# Refining a minibinder against the ATP synthase delta subunit

The target was the delta subunit of F1 ATP synthase from Anthocerotibacteraceae, or possibly one domain of it. Its site was mostly helical, with nonpolar patches bordered by arginines and other polar residues. Every structure and outcome described here was computed, and none was measured.

Target sequence: MQDSKLAQRVAQRYAEALIDLGRQENSLDRFGADLDLVEAVLTRNRSFRDLLASPVIKILPKKAVLQQAFGADLHPFTMNFINLLVDRRRSMFLVEVCQAFRRLLLDLKKTALAEVTSAVALTPAQEAQLKARLIILTKSTDIQLQTRIDPELLGGLVVKFGDQIIDVSLRGQLRRLALQLSLAT

Starting minibinder, 66 residues: LKALLDPDAFDEFLRENPELYNMIMSGSGDDDDDDGRYSPSTRAWAERNGGPFLRVDAELDAEEAQ

Computed backbone of the complex, before any changes:
Amino acid sequence: MQDSKLAQRVAQRYAEALIDLGRQENSLDRFGADLDLVEAVLTRNRSFRDLLASPVIKILPKKAVLQQAFGADLHPFTMNFINLLVDRRRSMFLVEVCQAFRRLLLDLKKTALAEVTSAVALTPAQEAQLKARLIILTKSTDIQLQTRIDPELLGGLVVKFGDQIIDVSLRGQLRRLALQLSLAT
Amino acid sequence: LKALLDPDAFDEFLRENPELYNMIMSGSGDDDDDDGRYSPSTRAWAERNGGPFLRVDAELDAEEAQ
């Protein structure tokens, strides 16, 4: 029987320890990437999660599946941590650990994520200017930009951070004008 | 691994790895830990590199004993 408050408490304790290890080994970013991958796989595969949560499946099969699924792609310390969870029969909390680690890592870095769509590729200078403006706007220490190209914007850019969207594209301006003309008729 | 990023691909993953499927479905698989202790290699790693994990485990075990 699993309570979501229990899962989050257990996950927080392990994630804090894993942060400490990542700091000690200068591997925080690698652990973050590894755990994001693990979370992506587990959230997409209910039968995998059910295997890890099953009280009747023995430790050795659980470790073998995890080794085959992830062993070639994860840092050895990440893999050793997962094996430790299995040994202690706490592998049902693995997704929650991944989520707690991401939260702690983002807090540690004070980093905001911004998705930027533009009509043409931004130059490095334009990216630097945008980053600097977003740092001021969001009051962050750093911004991680995820950029993509959409020629249908016609010009300008759309920035999404959190649940906020800033649309200063030419496409958006033309759409608002077209709506205004439609309503005037 | 890349295939596992597709939704619900885990069943196909097991079909591609029949030894794993057999270990899961067999009630006779070997299990070296007799009380949920660490495997020797995991304990050695945790003592050398991950001492906080052993402390977290002990604290959580004590809470479960309440």
């Amino acid at each position: 029987m699993q309570d979501s408050k229990l899962a989050q408490r257990v996950a927080q304790r392990y994630a804090e320890a894993l942060i400490d290890l990542g700091r000690q080994e200068n591997s925080l970013d690698r652990f973050g990437a590894d755990l994001d991958l693990v979370e992506a796989v587990l959230t997409r595969n209910r039968s995998f999660r059910d295997l890890l949560a099953s009280p009747v499946i023995k430790i050795l099969p659980k470790k073998a599946v995890l080794q085959q699924a992830f062993g070639a792609d994860l840092h050895p310390f990440t893999m050793n941590f997962i094996n430790l969870l299995v040994d202690r029969r706490r592998s049902m909390f693995l997704v929650e650990v991944c989520q707690a680690f991401r939260r702690l890592l983002l807090d540690l870095k004070k980093t905001a994520l911004a998705e930027v769509t533009s009509a043409v590729a931004l130059t490095p200078a334009q990216e630097a200017q945008l980053k600097a403006r977003l740092i001021i706007l969001t009051k962050s220490t750093d911004i991680q930009l995820q950029t993509r190209i959409d020629p249908e914007l016609l010009g300008g850019l759309v920035v999404k951070f959190g649940d906020q969207i800033i649309d200063v594209s030419l496409r958006g301006q033309l759409r608002r004008l077209a709506l205004q003309l439609s309503l005037a008729t | 691994l890349k295939a596992l990023l597709d939704p619900d691909a885990f069943d196909e993953f097991l079909r591609e790895n029949p030894e794993l499927y057999n270990m899961i479905m067999s009630g006779s698989g070997d299990d070296d830990d007799d009380d949920g202790r660490y495997s020797p290699s995991t304990r050695a790693w945790a003592e050398r590199n991950g001492g906080p994990f052993l402390r977290v485990d002990a604290e959580l075990d004590a809470e479960e004993a309440q």

Each variant was built from, and compared with, the best design so far, called the reference. Substitutions always refer to the binder.

## 1. G27→D + L60→E

G27→D + L60→E ranked worse than the starting design and gave no reliable binding pose. The backbone of loop residue G27 had hydrogen-bonded to target K58, while binder L60, in helix 4, had rested against target V10, Y14 and R90. Losing glycine's flexibility or putting a charge on that partly nonpolar patch could have been responsible.

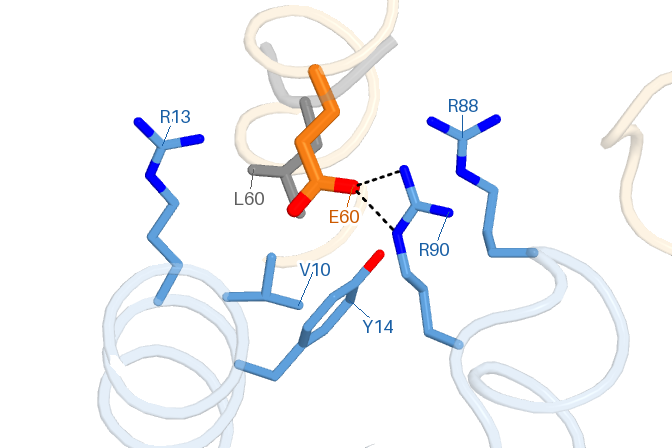
L60→E beside target V10, R13, Y14, R88 and R90, with the old side chain gray, the new one orange and target residues blue. Throughout, dashed lines are the polar contacts of just the one model drawn; some don't hold up in repeat predictions, and the text doesn't count them.

## 2. D8→E + F10→N

The modelled interface deteriorated sharply with D8→E + F10→N, leaving the binder's placement uncertain. D8 had bonded to target R44 through its backbone, which glutamate could also offer. F10, in helix 1, had lain against target N45, S47, F48, L51 and V65. Removing its ring was the likelier cause, though it was not tested alone.

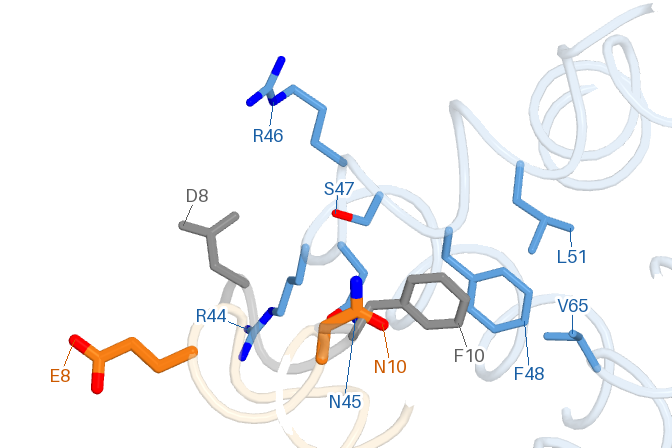
D8→E + F10→N with target R44, N45, S47, F48, L51 and V65.

## 3. A9→N + W45→L

A9→N + W45→L ranked about level with the reference and was not kept. Position 9 retained its backbone hydrogen bond to target N45. In helix 3, leucine preserved the tryptophan's contacts with target F77, N80 and F81 but missed L21. Binder R48 now touched that residue, perhaps compensating.

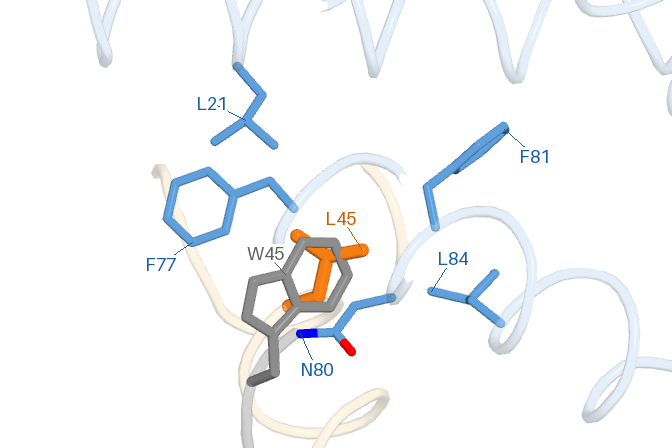
W45→L with target L21, F77, N80, F81 and L84.

## 4. F53→N + L60→Q

F53→N + L60→Q underperformed badly in silico, with no dependable pose. F53 had sat among target A17, L18, L21, F81 and L84, and binder L60 against target V10, Y14 and R90. Polar amides probably suited these surfaces poorly, but the two effects could not be separated.

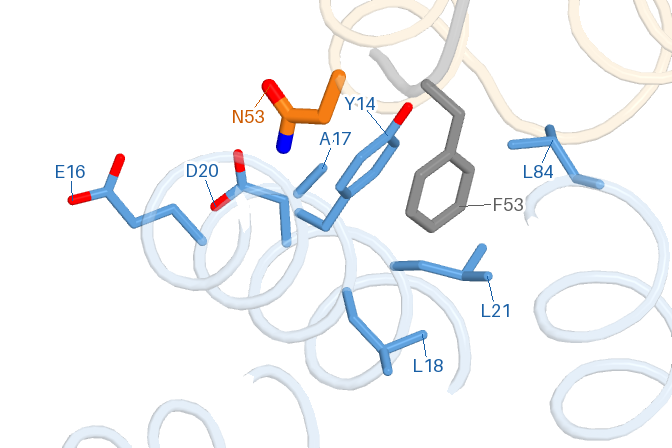
F53→N near target A17, L18, L21 and L84, with the variant laid onto the earlier pose.

## 5. P52→A

P52→A ranked better and became the reference. Proline had packed against target A17, whereas alanine only grazed it, and binder N49 lost contact with target F77. The contacts therefore did not explain the gain. Alanine's greater helix propensity may have helped helix 4.

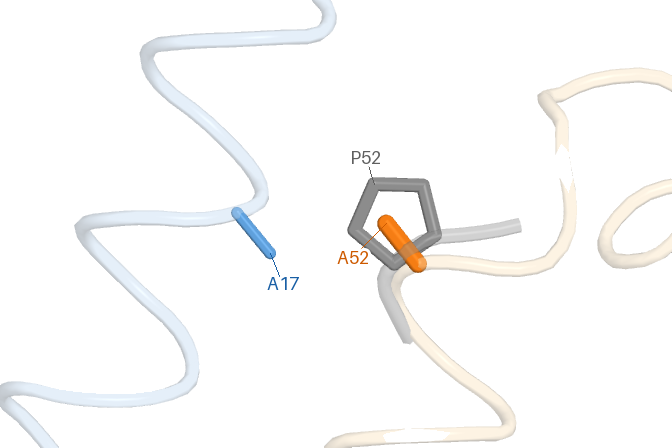
P52→A next to target A17.

## 6. G36→L + Y38→K

G36→L + Y38→K ranked far worse, and the prediction did not settle on a pose. In this loop, G36 had made a backbone hydrogen bond to target R88, and Y38 had covered target L84 and R88. Leucine may have restricted the backbone, or lysine may have been repelled by the arginine while giving up the ring's packing.

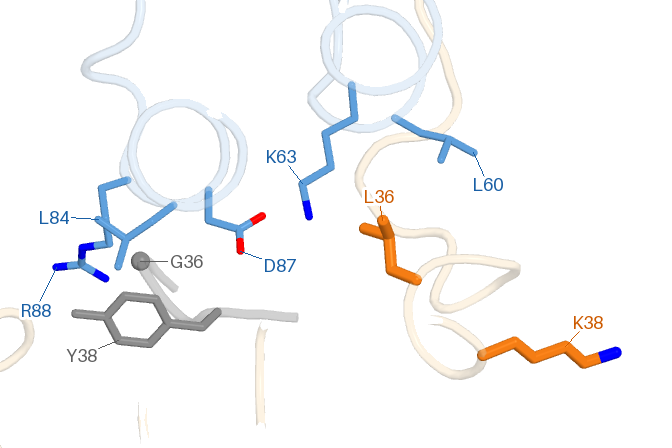
G36→L + Y38→K near target L84, D87 and R88, with the variant laid onto the earlier pose.

## 7. L1→M + A52→Q

With L1→M + A52→Q the modelled interface improved, and both substitutions were carried forward. At the N-terminus, methionine touched target L37, F70 and D73, as leucine had. Glutamine restored packing on target A17 without bringing proline back. That was a plausible source of the gain, but neither substitution was isolated.

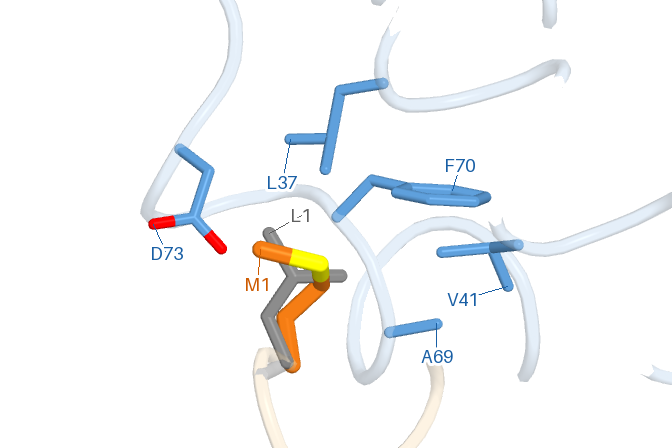
L1→M with target L37, V41, A69, F70 and D73.

## 8. L4→K + P7→M

L4→K + P7→M underperformed the reference in silico. Loop residue L4 had packed on target V41 and A69 and made a backbone bond to N45, whereas lysine merely brushed A69. Binder M1 also lost its packing. M7 made fuller contact with target R44 than proline had, apparently too little to offset the loosened N-terminus.

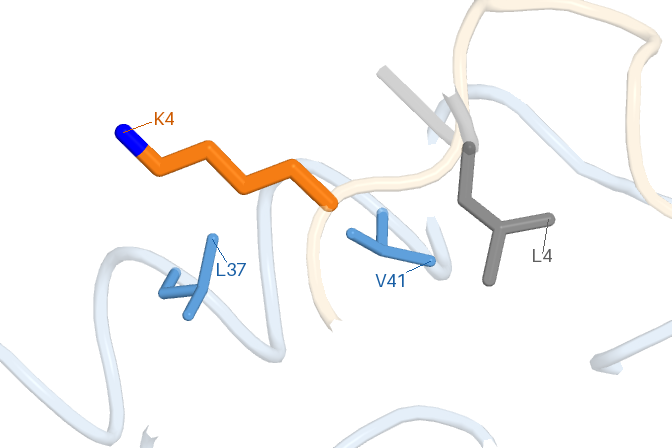
L4→K near target L37 and V41, with the old binder laid onto the new pose.

## 9. A9→S + N49→H

A9→S + N49→H outperformed the reference in silico and replaced it. Serine kept the backbone bond to target N45. In helix 3, N49 had by now been touching target L21, and histidine lay against target F77 instead. Contact between the two rings may have helped, although a contribution from serine could not be excluded.

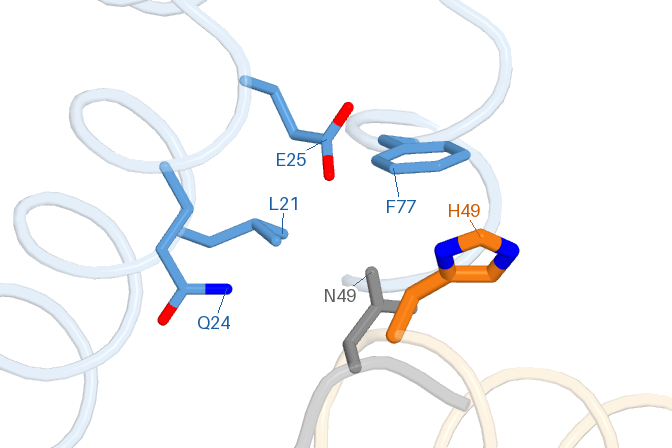
N49→H with target L21, Q24, E25 and F77.

## 10. D31→F + S39→R

D31→F + S39→R ranked worse. Loop residue D31 had only skimmed target I59 and L60, and phenylalanine found no lasting partner. S39 had hydrogen-bonded to target K63 and D87. Arginine packed on D87 and kept the backbone bond to it, but lost the side-chain bonds and put a positive charge near K63, a likely penalty.

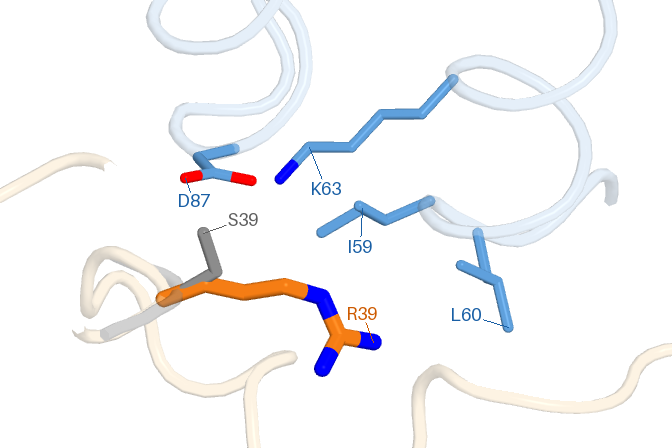
S39→R with target I59, L60, K63 and D87.

## 11. R37→E

R37→E left the ranking essentially unchanged and was not adopted. Both side chains at this loop position made only glancing contact with target D87 and R88, probably why reversing the charge mattered little. Elsewhere, binder E59 lost its salt bridge to target R13.

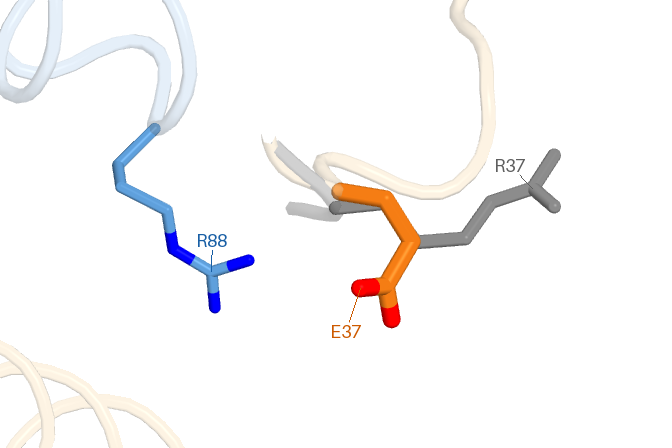
R37→E near target R88.

## 12. T42→R

T42→R made the modelled interface deteriorate sharply. Threonine, in helix 3, had packed on target L84 and hydrogen-bonded to D87. Arginine formed a salt bridge with D87, and binder D34 gained one with target R89. However, the L84 packing vanished, along with the bonds from binder S39 to target K63 and D87. The long side chain seemed to disrupt a close-fitting network worth more than the new charge pairs.

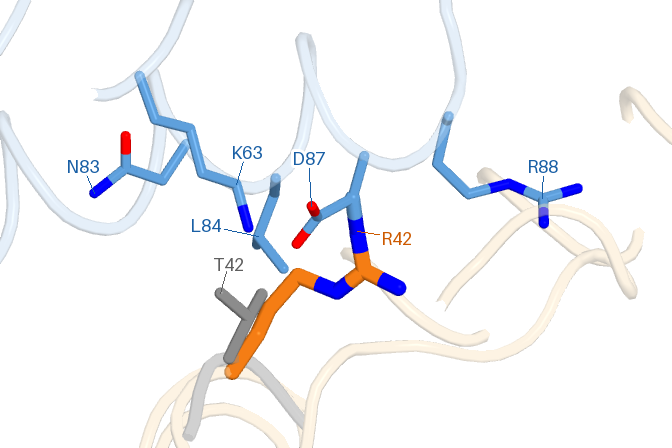
T42→R with target K63, N83, L84, D87 and R88.

## 13. S26→N + R37→E

S26→N + R37→E performed much like the reference, which stayed in place. Position 26, in helix 2, had no consistent target contact with either side chain, and E37 again only grazed target D87 and R88. Both positions appeared peripheral.

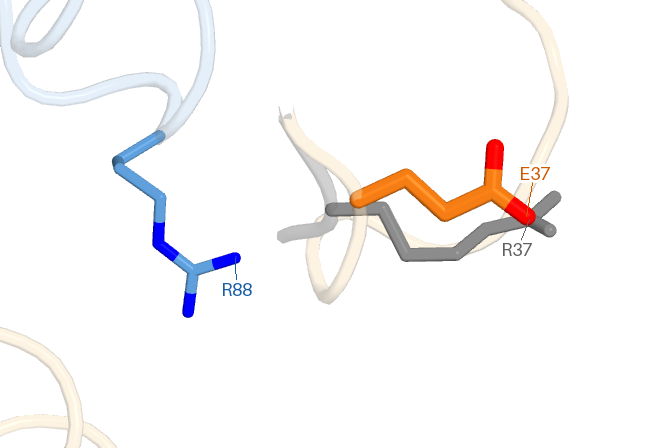
R37→E beside target R88.

## 14. D34→E

D34→E ranked about the same and was set aside. Neither acid engaged the target steadily from this loop, so the extra methylene presumably had little to act on. Binder D57 lost its packing on target Y14 without evident cost.

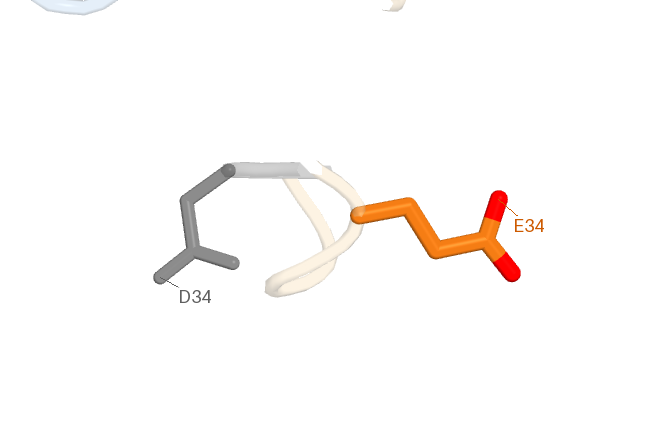
D34→E with the old binder laid onto the new pose and no target residue close enough to draw.

## 15. L20→V + R37→E

The modelled interface held steady with L20→V + R37→E, and the reference was retained. In helix 2, valine kept leucine's contacts with target A64 and V65 but no longer reached Q68. Binder I24 gained contact with target V65 and lost I57, while E37 stayed marginal. A smaller nonpolar side chain seemed sufficient at position 20.

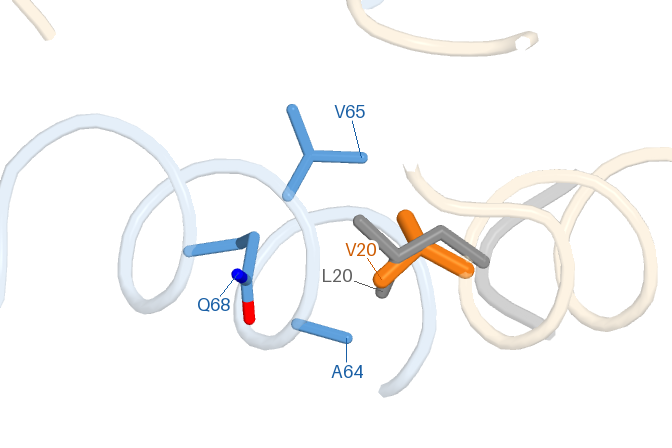
L20→V with target A64, V65 and Q68.

## 16. F13→Y + S39→F

F13→Y + S39→F ranked worse. In helix 1, tyrosine added a hydrogen bond to the backbone of target Q68 but lost phenylalanine's packing on A69. F39 packed on target I59, L60 and D87, sacrificing serine's side-chain bonds to K63 and D87. Those bonds were also lost with S39→R, suggesting that they mattered, though both variants carried a second substitution.

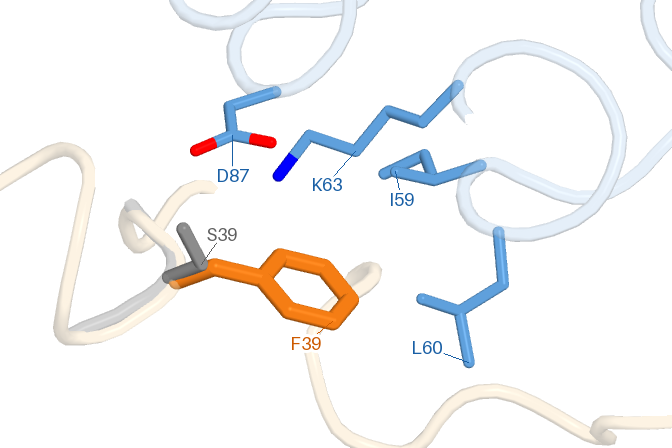
S39→F with target I59, L60, K63 and D87.

## 17. W45→F

W45→F underperformed in silico. Phenylalanine touched target L21, F77, N80 and F81, just as tryptophan had, so the contacts offered no explanation. Size alone was not a convincing reason either, since the smaller leucine had been tolerated alongside A9→N in an earlier background.

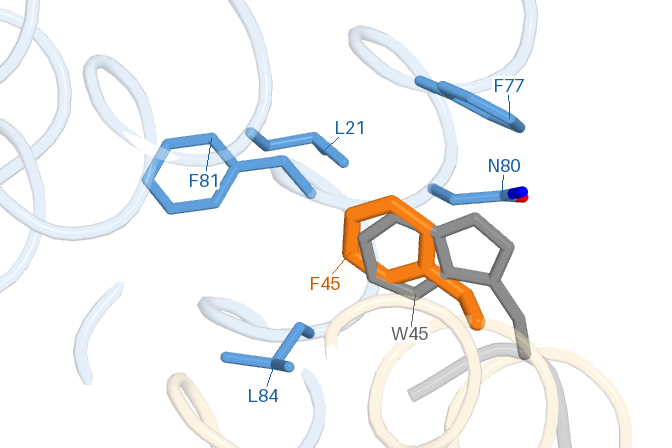
W45→F with target L21, F77, N80, F81 and L84.

## The final design

Variant 9 was the best overall, carrying L1→M + A9→S + N49→H + P52→Q relative to the start. It ranked far better than the starting design, and its interface was predicted with confidence. In this model, binder Q52 also hydrogen-bonded to target Q24.

Final sequence: MKALLDPDSFDEFLRENPELYNMIMSGSGDDDDDDGRYSPSTRAWAERHGGQFLRVDAELDAEEAQ

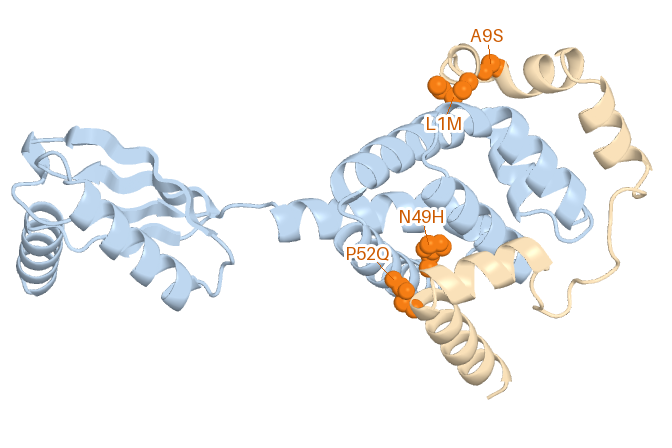
The final complex, with the target pale blue, the binder pale orange and side chains that differ from the start as orange spheres.

## What this target wants from a binder

The predictions favored nonpolar side chains over the target's hydrophobic patches. Binder M1, L4 and L5 covered the area around target L37 and V41, F10 met target F48, L51 and V65, and F53 met target L18, L21 and F81. Binder Y38 lay on target L84 and R88, and binder L60 on target V10 and Y14. Variants with polar or charged replacements at 4, 10, 38, 53 or 60 all ranked lower, though each had a second substitution.

Near target F77, the favored design kept W45 and added H49. Alanine outranked proline at 52, and glutamine there was part of a further gain. Small hydroxyl side chains, S39 and T42, suited the area around target K63 and D87. Binder D57, D61, E63 and E64 paired with the arginine-rich edge formed by target R9, R13, R88 and R90, but were never varied.

The models argued against bulky residues at 39 or 42, phenylalanine at 45, and trading a close fit for an extra salt bridge. The substitutions tried at peripheral positions 26, 34 and 37 made little predicted difference.